The target was the sulfur carrier protein ThiS, a small ubiquitin-like protein of bacterial thiamine biosynthesis. Its site comprised a largely hydrophobic strand surface, adjoining loops and the polar C-terminal tail, and the binder was an antibody Fv.

Target sequence: MIAIKVNQEDHHILENITLQEFVENLKIQTNGIAIAINNTVVKKTDWSSRLLQNNDDILIIKSTQGG

Starting Fv: VH: QVQLVQSGAELKKPGASVKLSCKASGYIFTHNAISWVKQATGQGLEWIGEIIPLIDKAYYNEKFKGRATLTADKSTSTAYMELRSLRSEDSAVYFCARIDLILGMDIWGTGTTVTVSS VL: DIQMTQSPSSLSASVGDRVTITCKASDHIDKELAWYQQKPGQAPRLLISGASSLVTGVPSRFSGSGTGKDYTLTISSLQPEDFATYYCQQSRGSPWTFGGGTKVEIK

Co-folded model of the target and the binder:
């Protein structure tokens, strides 16, 4: 288990989860969001390769056309 | 308390430009996009576009693309909308609104009245 | 663009009346619809998000329903402070678009 923040809320998740897998489990539309980890935007093409790490601070931003 | 404080009323001549401000407080400015919405005299709301301050990216309603420019200044937590080549039909109240991930446009500014007259 | 057709454009009602306002989208919007209240000289106030989710601090006499293209805002017992203009707004597609508004007036 690792601890992360998502939009300032604490989450505990399994190790070895990618950003893309995490977002898919949130059941939100990905075409309408942008994501930053630790104040750095993660391009949508990088979501499948970015492993979430302990203490990652994830920010999900709603947008009309996605990030 | 979350607030969006908008700049004061503007009186402009046709062909001029106007730049409106929307200062955010009470939340972390880069955590949300900001929409801009027009309300012409009478009735009706029209979405102009949005700015995402974190990535400095704007998206526009096609009706306003080419005349509107949305920007943000992270150091002052302020969003801006510039509207160029003003016409009488641009006379309206212009609102900014924060876009919440779940709620959508949950917090609105008080609006700025723009009057374009010759 | 997804067009939002709101009806009626105005209505007259008395305090205590049940009021129903409808909004029809030109395409399916999957409950990505908000309702706003606006009083003269004020900004819109978000009442309902996600078609049916009541925003914190909004009185429980407001409710929203609908699916697909057809959505309804209901005020179960109209109060004096509810005389205002109401707008629907879809967030399914860009550009975001609003209904034409419904003015609720004193009978």
């Amino acid at each position: 288990m690792i601890a992360i923040k998502v939009n300032q809320e604490d989450h505990h998740i399994l190790e070895n989860i990618t950003l893309q897998e995490f977002v898919e489990n949130l059941k939100i539309q990905t075409n309408g969001i942008a994501i930053a980890i630790n104040n750095t935007v993660v391009k949508k093409t990088d979501w499948s390769s970015r492993l979430l790490q302990n203490n990652d601070d994830i920010l999900i931003i709603k947008s009309t056309q996605g990030g | 308390q979350v607030q969006l404080v908008q700049s004061g009323a503007e009186l402009k001549k046709p062909g001029a430009s106007v730049k409106l401000s929307c200062k955010a407080s009470g939340y972390i400015f880069t955590h949300n996009a900001i929409s801009w919405v027009k309300q012409a005299t009478g009735q009706g709301l029209e979405w102009i576009g949005e700015i995402i301050p974190l990535i400095d990216k704007a998206y526009y309603n096609e009706k306003f693309k080419g005349r509107a420019t949305l920007t943000a200044d992270k150091s002052t937590s302020t969003a801006y909308m510039e509207l160029r080549s003003l016409r009488s039909e641009d006379s309206a109240v212009y609102f900014c609104a924060r876009i919440d991930l779940i709620l959508g446009m949950d917090i609105w500014g008080t609006g700025t009245t723009v009057t374009v007259s010759s | 663009d997804i067009q939002m057709t709101q009806s009626p454009s105005s209505l007259s009602a008395s305090v205590g009346d049940r009021v129903t306002i409808t909004c029809k989208a030109s395409d399916h919007i999957d409950k990505e619809l908000a309702w706003y209240q606006q009083k003269p000289g004020q900004a819109p106030r978000l009442l309902i998000s996600g078609a049916s989710s009541l925003v914190t601090g909004v009185p429980s006499r407001f409710s929203g329903s609908g699916t697909g293209k057809d959505y309804t805002l209901t005020i179960s017992s109209l109060q004096p402070e509810d005389f205002a203009t109401y707008y629907c707004q879809q967030s399914r597609g860009s550009p975001w678009t609003f209904g034409g508004g419904t003015k609720v007036e004193i009978k």

In the starting complex, heavy-chain loops covered target V41 and L59 through K62, while both antibody chains met the tail at S63 through Q65. Numbering runs sequentially along each chain and follows no antibody scheme. All structures were models, and every statement about binding came from a predicted score for the interface, not from measurement.

Round 1 combined heavy-chain I55→F and L101→Y with light-chain K31→G. In CDR-H2, I55 had rested on target V41, and in CDR-H3, L101 had lain against target I60 and K62; K31 had no lasting contact. The set was predicted to strengthen binding and became the working design. F55 spread over target A34, V41 and I61, Y101 reached target N7, I28 and I60, and G31 stayed out of contact. The rings probably covered more hydrophobic surface, outweighing a lost hydrogen bond between heavy-chain E50 and target S63, although no substitution could be credited alone.

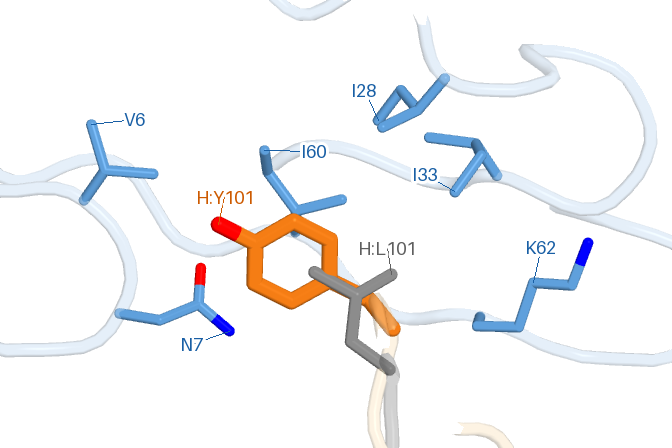
Heavy-chain L101→Y is shown near target N7, I28, I60 and K62, with the old side chain gray, the new one orange and target residues blue. Each close-up shows one of several predicted models, with close polar atoms joined by dashes; only those that persist from model to model count as bonds in the text.

Round 2 introduced heavy-chain T30→V and Y101→I with light-chain S91→Q and S94→R. T30 had grazed target L59 and I61, Y101 had covered target N7, I28 and I60, S91 had brushed target K62, and S94 had hydrogen-bonded to target Q65. Predicted affinity fell sharply, and the variant was discarded. It could not be placed reliably on the target, so its contacts were unknown. Removing the ring at 101 or crowding the tail with arginine may have contributed.

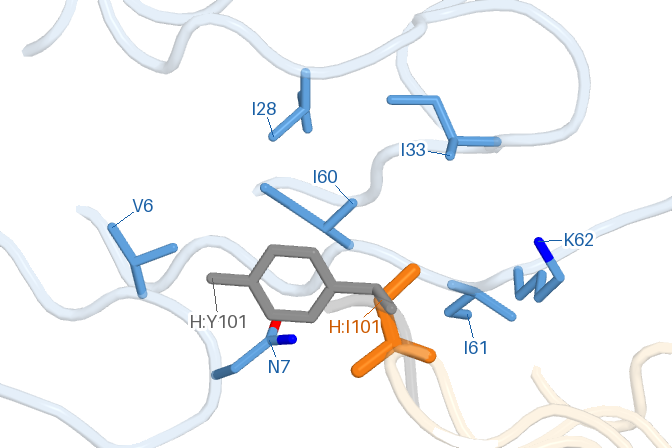
Heavy-chain Y101→I is shown with target N7, I28, I60 and K62.

Round 3 tested heavy-chain Y101→F with light-chain E32→D and R92→E. Y101 occupied its patch around target I60, E32 touched target Q29 and formed a salt bridge with target K62, and R92 skimmed target Q29 and N31. This variant was predicted to bind worse and was not kept. F101 added target I61 and K62 to its contacts, and E92 hydrogen-bonded to target N31. However, the shorter D32 lost the salt bridge, and the CDR-H2 contacts rearranged. With gains and losses mixed, the cause remained unclear.

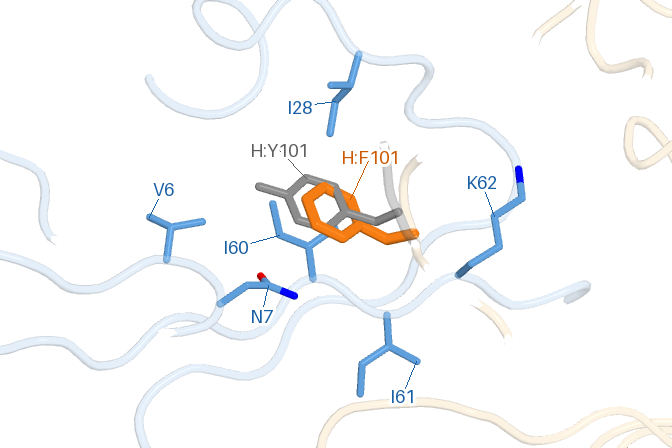
Heavy-chain Y101→F is shown among target N7, I28, I60, I61 and K62.

Round 4 made heavy-chain A33→I, E50→A and Y101→F with light-chain S94→T. A33 had sat at the edge of target I61 and K62, and E50 had lain along target S63 and T64, hydrogen-bonding to the backbone and side chain of T64. Y101 had contacted the I60 patch, and S94 target Q65. The combination was predicted to weaken binding greatly and was dropped. No dependable complex emerged. Alanine could not supply the glutamate's hydrogen bonds, and isoleucine may have been too bulky at 33.

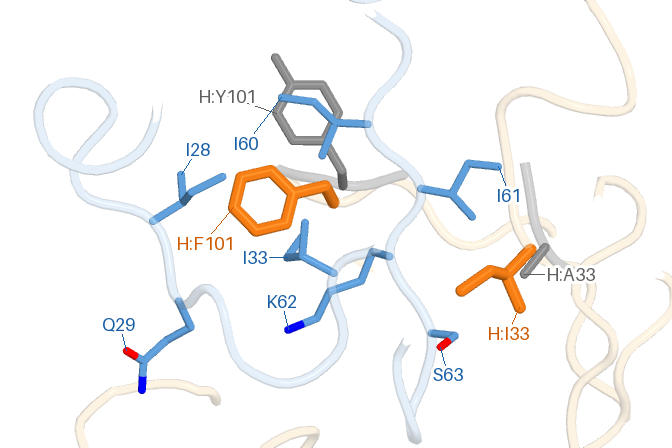
Heavy-chain Y101→F and A33→I are laid onto the earlier design's pose near target I28, I60, I61 and K62.

Round 5 joined heavy-chain H31→D and F55→Y to light-chain R92→E. H31 had leaned on target Q8 and L59, F55 had spanned target A34, V41 and I61, and R92 had been marginal to target Q29 and N31. The result was inferior by the score, so the working design stood. D31 hydrogen-bonded to target Q8 and retained L59, and E92 only grazed Q29. Y55 kept V41 alone, suggesting that a hydroxyl was poorly accommodated on this hydrophobic surface.

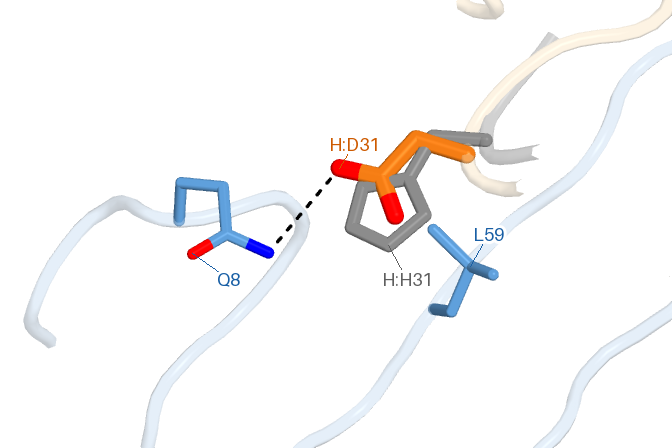
Heavy-chain H31→D is shown beside target Q8 and L59.

Round 6 comprised heavy-chain E50→L, L54→R and Y101→R with light-chain S94→R. E50 and S94 had hydrogen-bonded to target T64 and Q65, respectively, while L54 had touched target I61 and Y101 the I60 patch. These substitutions were predicted to diminish binding severely and were abandoned. The model found no convincing arrangement of the partners. Plausibly the chemistry was mismatched twice over, with charges facing hydrophobic surface and leucine facing polar groups of the tail.

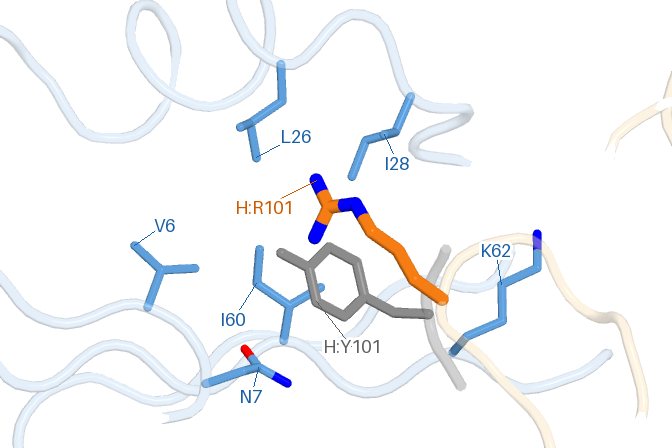
Heavy-chain Y101→R is laid onto the earlier design's pose near target N7, L26, I28 and I60.

Round 7 paired heavy-chain A33→P and L54→A with light-chain R92→K and S94→Y. A33 and R92 had been peripheral to target I61 and K62 and to target Q29 and N31, respectively; L54 had rested on I61, and S94 had bonded to Q65. The variant was predicted to bind far worse and was set aside. Its position on the target was uncertain. Alanine at 54 would remove hydrophobic cover, and tyrosine at 94 might obstruct the tail.

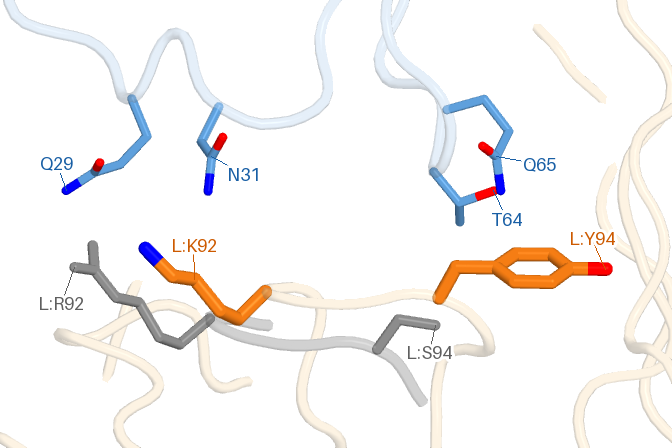
Light-chain S94→Y and R92→K are shown with target Q29, N31, T64 and Q65.

Round 8 examined heavy-chain E50→Q with light-chain E32→Q, R92→M and W96→Y. E50 had bonded to target T64, E32 had paired with target K62, R92 had brushed target Q29 and N31, and W96 had lain against T64. Predicted affinity fell, and nothing was carried forward. Q50 still touched T64 but hydrogen-bonded to the K62 backbone instead. Q32 kept Q29 without the salt bridge, M92 lost contact, and Y96 stayed on T64. Loss of the T64 hydrogen bonds was a plausible cause, since an amide replaces one acceptor oxygen of a carboxylate with a donor.

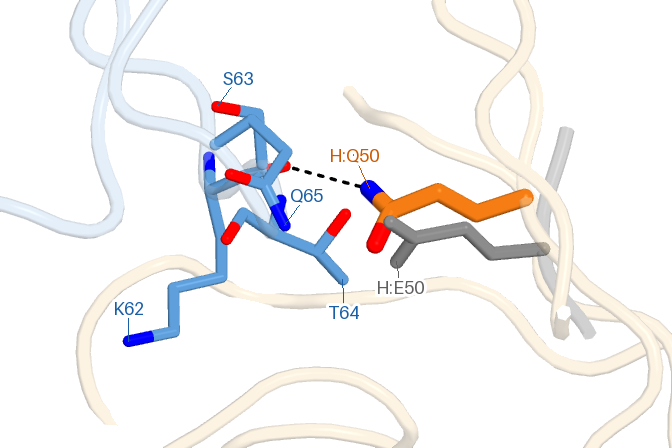
Heavy-chain E50→Q is shown along target K62, S63, T64 and Q65.

Round 9 made a single substitution, heavy-chain L54→F, where leucine had contacted only target I61. It was predicted to boost binding substantially and entered the working design. F54 covered target A36, L59 and I61, although heavy-chain I52 lost its contact with I61. The gain belonged to this substitution alone, most likely because the broad ring buried strand surface that leucine had left uncovered.

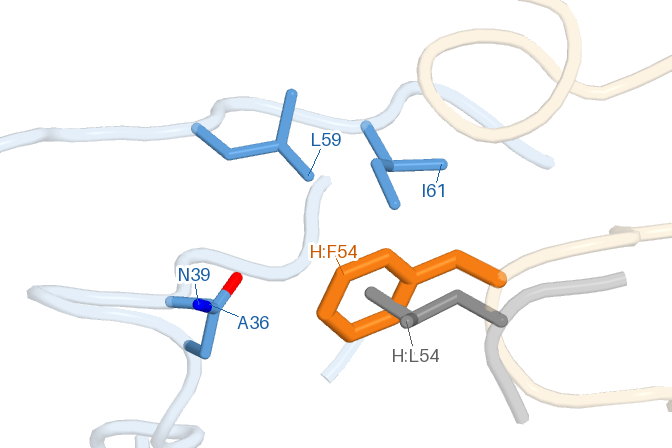
Heavy-chain L54→F is shown with target A36, N39, L59 and I61.

Round 10 tested light-chain E32→N, replacing the CDR-L1 residue that touched target Q29 and formed the salt bridge with target K62. Predicted binding was essentially unchanged, and E32 was retained. N32 gave up the salt bridge but hydrogen-bonded to Q29. The ion pair therefore appeared replaceable, which argued against blaming its loss alone in rounds 3 and 8.

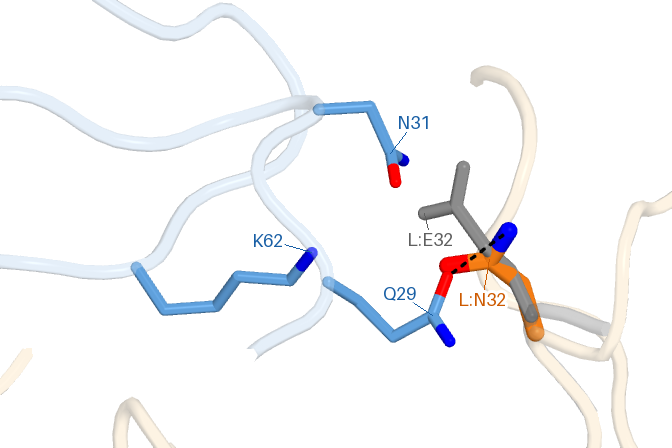
Light-chain E32→N is shown near target Q29, N31 and K62.

Round 11 combined heavy-chain I52→M and F55→D with light-chain S94→H. I52 had contacted target S63, F55 target A34 and V41, and S94 target Q65. By the score the variant was far inferior, and it was rejected. No trustworthy pose was obtained. Aspartate would be costly to bury against alanine and valine, and histidine may have crowded the tail.

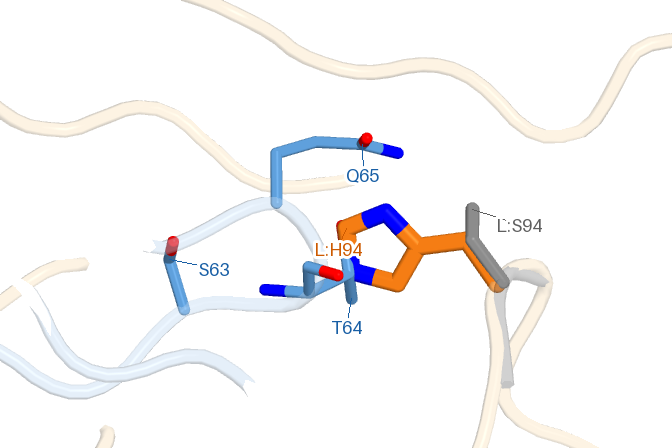
Light-chain S94→H is laid onto the earlier design's pose beside target S63, T64 and Q65.

Round 12 introduced heavy-chain Y59→N with light-chain E32→N, R92→E and S94→D. Y59 had packed against target Q65, to which S94 hydrogen-bonded. E32 had engaged target Q29 and K62, and R92 had by then formed a backbone hydrogen bond with target N31. Predicted affinity rose, and all four substitutions joined the working design. N59 stayed on Q65, N32 stayed on Q29 without the salt bridge, and E92 preserved the backbone bond. D94 kept the Q65 bond and added contact with target T64. This closer fit to the tail may have helped, but its contribution was not isolated.

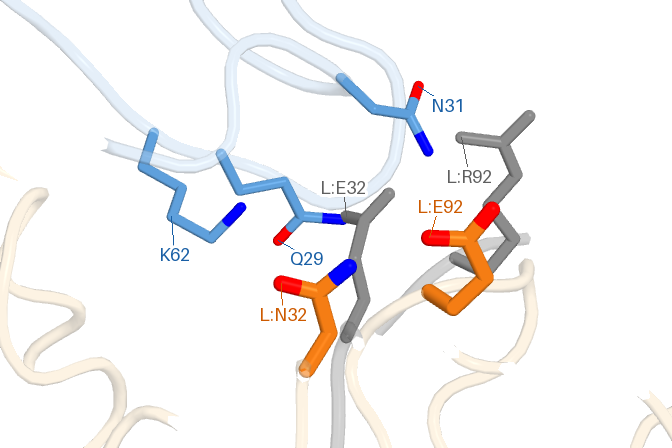
Light-chain E32→N and R92→E are shown with target Q29, N31 and K62.

Round 13 tested heavy-chain A33→P alone, at a CDR-H1 position that only skirted target I61 and K62. The substitution was predicted to weaken binding and was not adopted. P33 sat more firmly against I61, so the contacts did not explain the decline. Proline may have strained the loop or removed a useful backbone amide hydrogen.

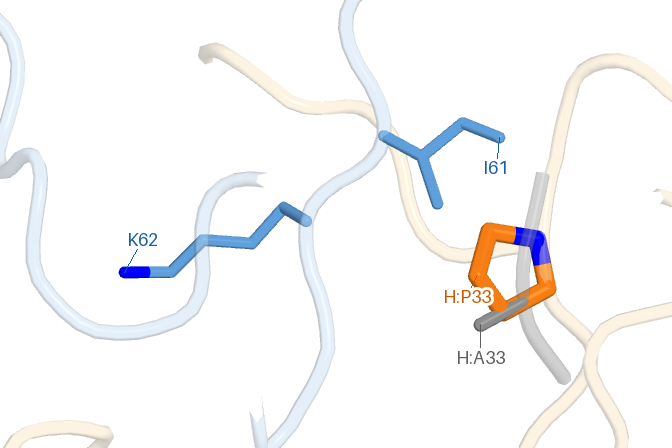
Heavy-chain A33→P is shown next to target I61 and K62.

Round 14 made heavy-chain I99→V, shortening a CDR-H3 side chain that lay against target K62. Predicted affinity held about level, and the working design kept isoleucine. V99 maintained the same contact, suggesting that the extra carbon contributed little.

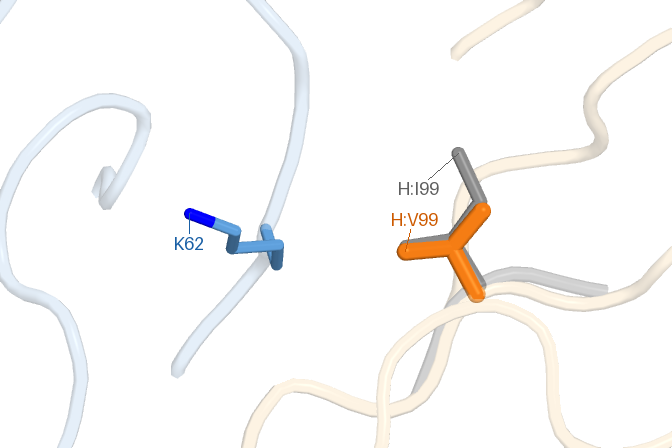
Heavy-chain I99→V is shown against target K62.

Round 15 brought together heavy-chain I28→Y, T30→R and F54→T with light-chain D94→N. Heavy-chain I28 had touched target Q8, T30 had grazed target I61, F54 had covered target A36, L59 and I61, and D94 had engaged target T64 and Q65. The variant was predicted to bind much worse and was discarded. Y28 and R30 made the same contacts as their predecessors. T54 lost A36, and N94 hydrogen-bonded to T64 in place of Q65. Given round 9, removal of the ring at 54 was the likeliest cause.

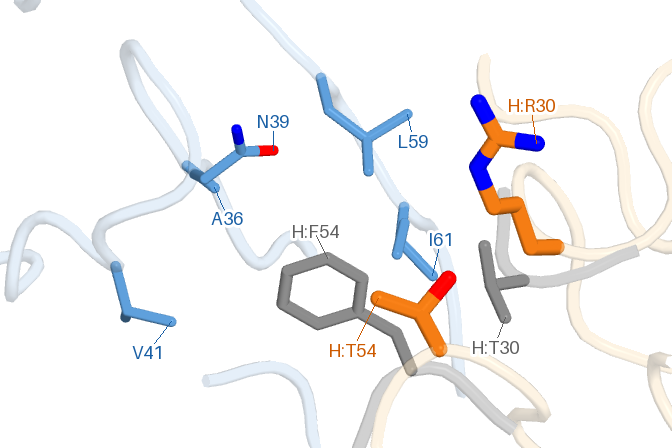
Heavy-chain F54→T and T30→R are shown with target A36, V41, L59 and I61.

Round 16 altered only the heavy chain, with H31→K, K57→R, N59→Q and D100→G. H31 had contacted target Q8 and L59, K57 had no persistent partner, N59 had touched target Q65, and D100 had brushed target K62. The set was predicted to diminish binding markedly and was not kept. K31 and G100 preserved the earlier contacts, while R57 hydrogen-bonded to the target G66 backbone and Q59 to Q65. These contacts did not account for the outcome; added positive charge or a more flexible CDR-H3 might have.

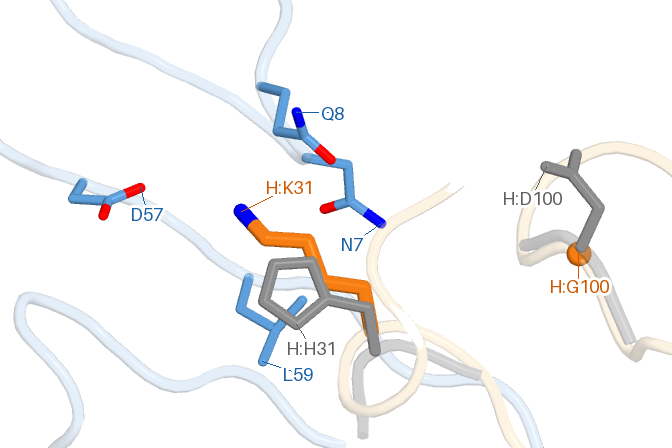
Heavy-chain H31→K and D100→G are shown with target N7, Q8, D57 and L59.

The best design overall was that of round 12. It carried heavy-chain L54→F, I55→F, Y59→N and L101→Y with light-chain K31→G, E32→N, R92→E and S94→D. Its interface was modelled with confidence, and it was predicted to bind far better than the starting Fv.

Final Fv: VH: QVQLVQSGAELKKPGASVKLSCKASGYIFTHNAISWVKQATGQGLEWIGEIIPFFDKANYNEKFKGRATLTADKSTSTAYMELRSLRSEDSAVYFCARIDYILGMDIWGTGTTVTVSS VL: DIQMTQSPSSLSASVGDRVTITCKASDHIDGNLAWYQQKPGQAPRLLISGASSLVTGVPSRFSGSGTGKDYTLTISSLQPEDFATYYCQQSEGDPWTFGGGTKVEIK

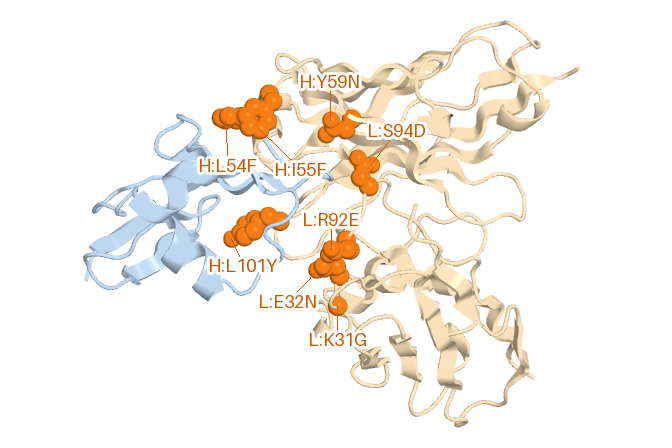
The whole final complex is shown with the target pale blue, the binder pale orange and side chains that differ from the start as orange spheres.

The predictions favored aromatic cover of the target's hydrophobic surface. The clearest case was heavy-chain F54 over target A36, L59 and I61. Heavy-chain F55 over target A34 and V41 and Y101 against target N7, I28 and I60 had support only from combined substitutions. At the tail, the predictions favored heavy-chain E50 hydrogen-bonding to target T64, flanked by heavy-chain W47 and light-chain W96, and a short polar residue at light-chain 94, serine or aspartate, bonding to target Q65. Light-chain 32 tolerated glutamate or asparagine beside target Q29, and heavy-chain 99 accepted isoleucine or valine against target K62.

Proline at heavy-chain 33 was disfavored on its own. On the weaker evidence of combinations, the predictions also argued against small or charged residues at heavy-chain 54, polar groups at 55, loss of the ring at 101, replacement of E50, and bulky residues at light-chain 94. New hydrogen bonds did not by themselves guarantee better predicted binding.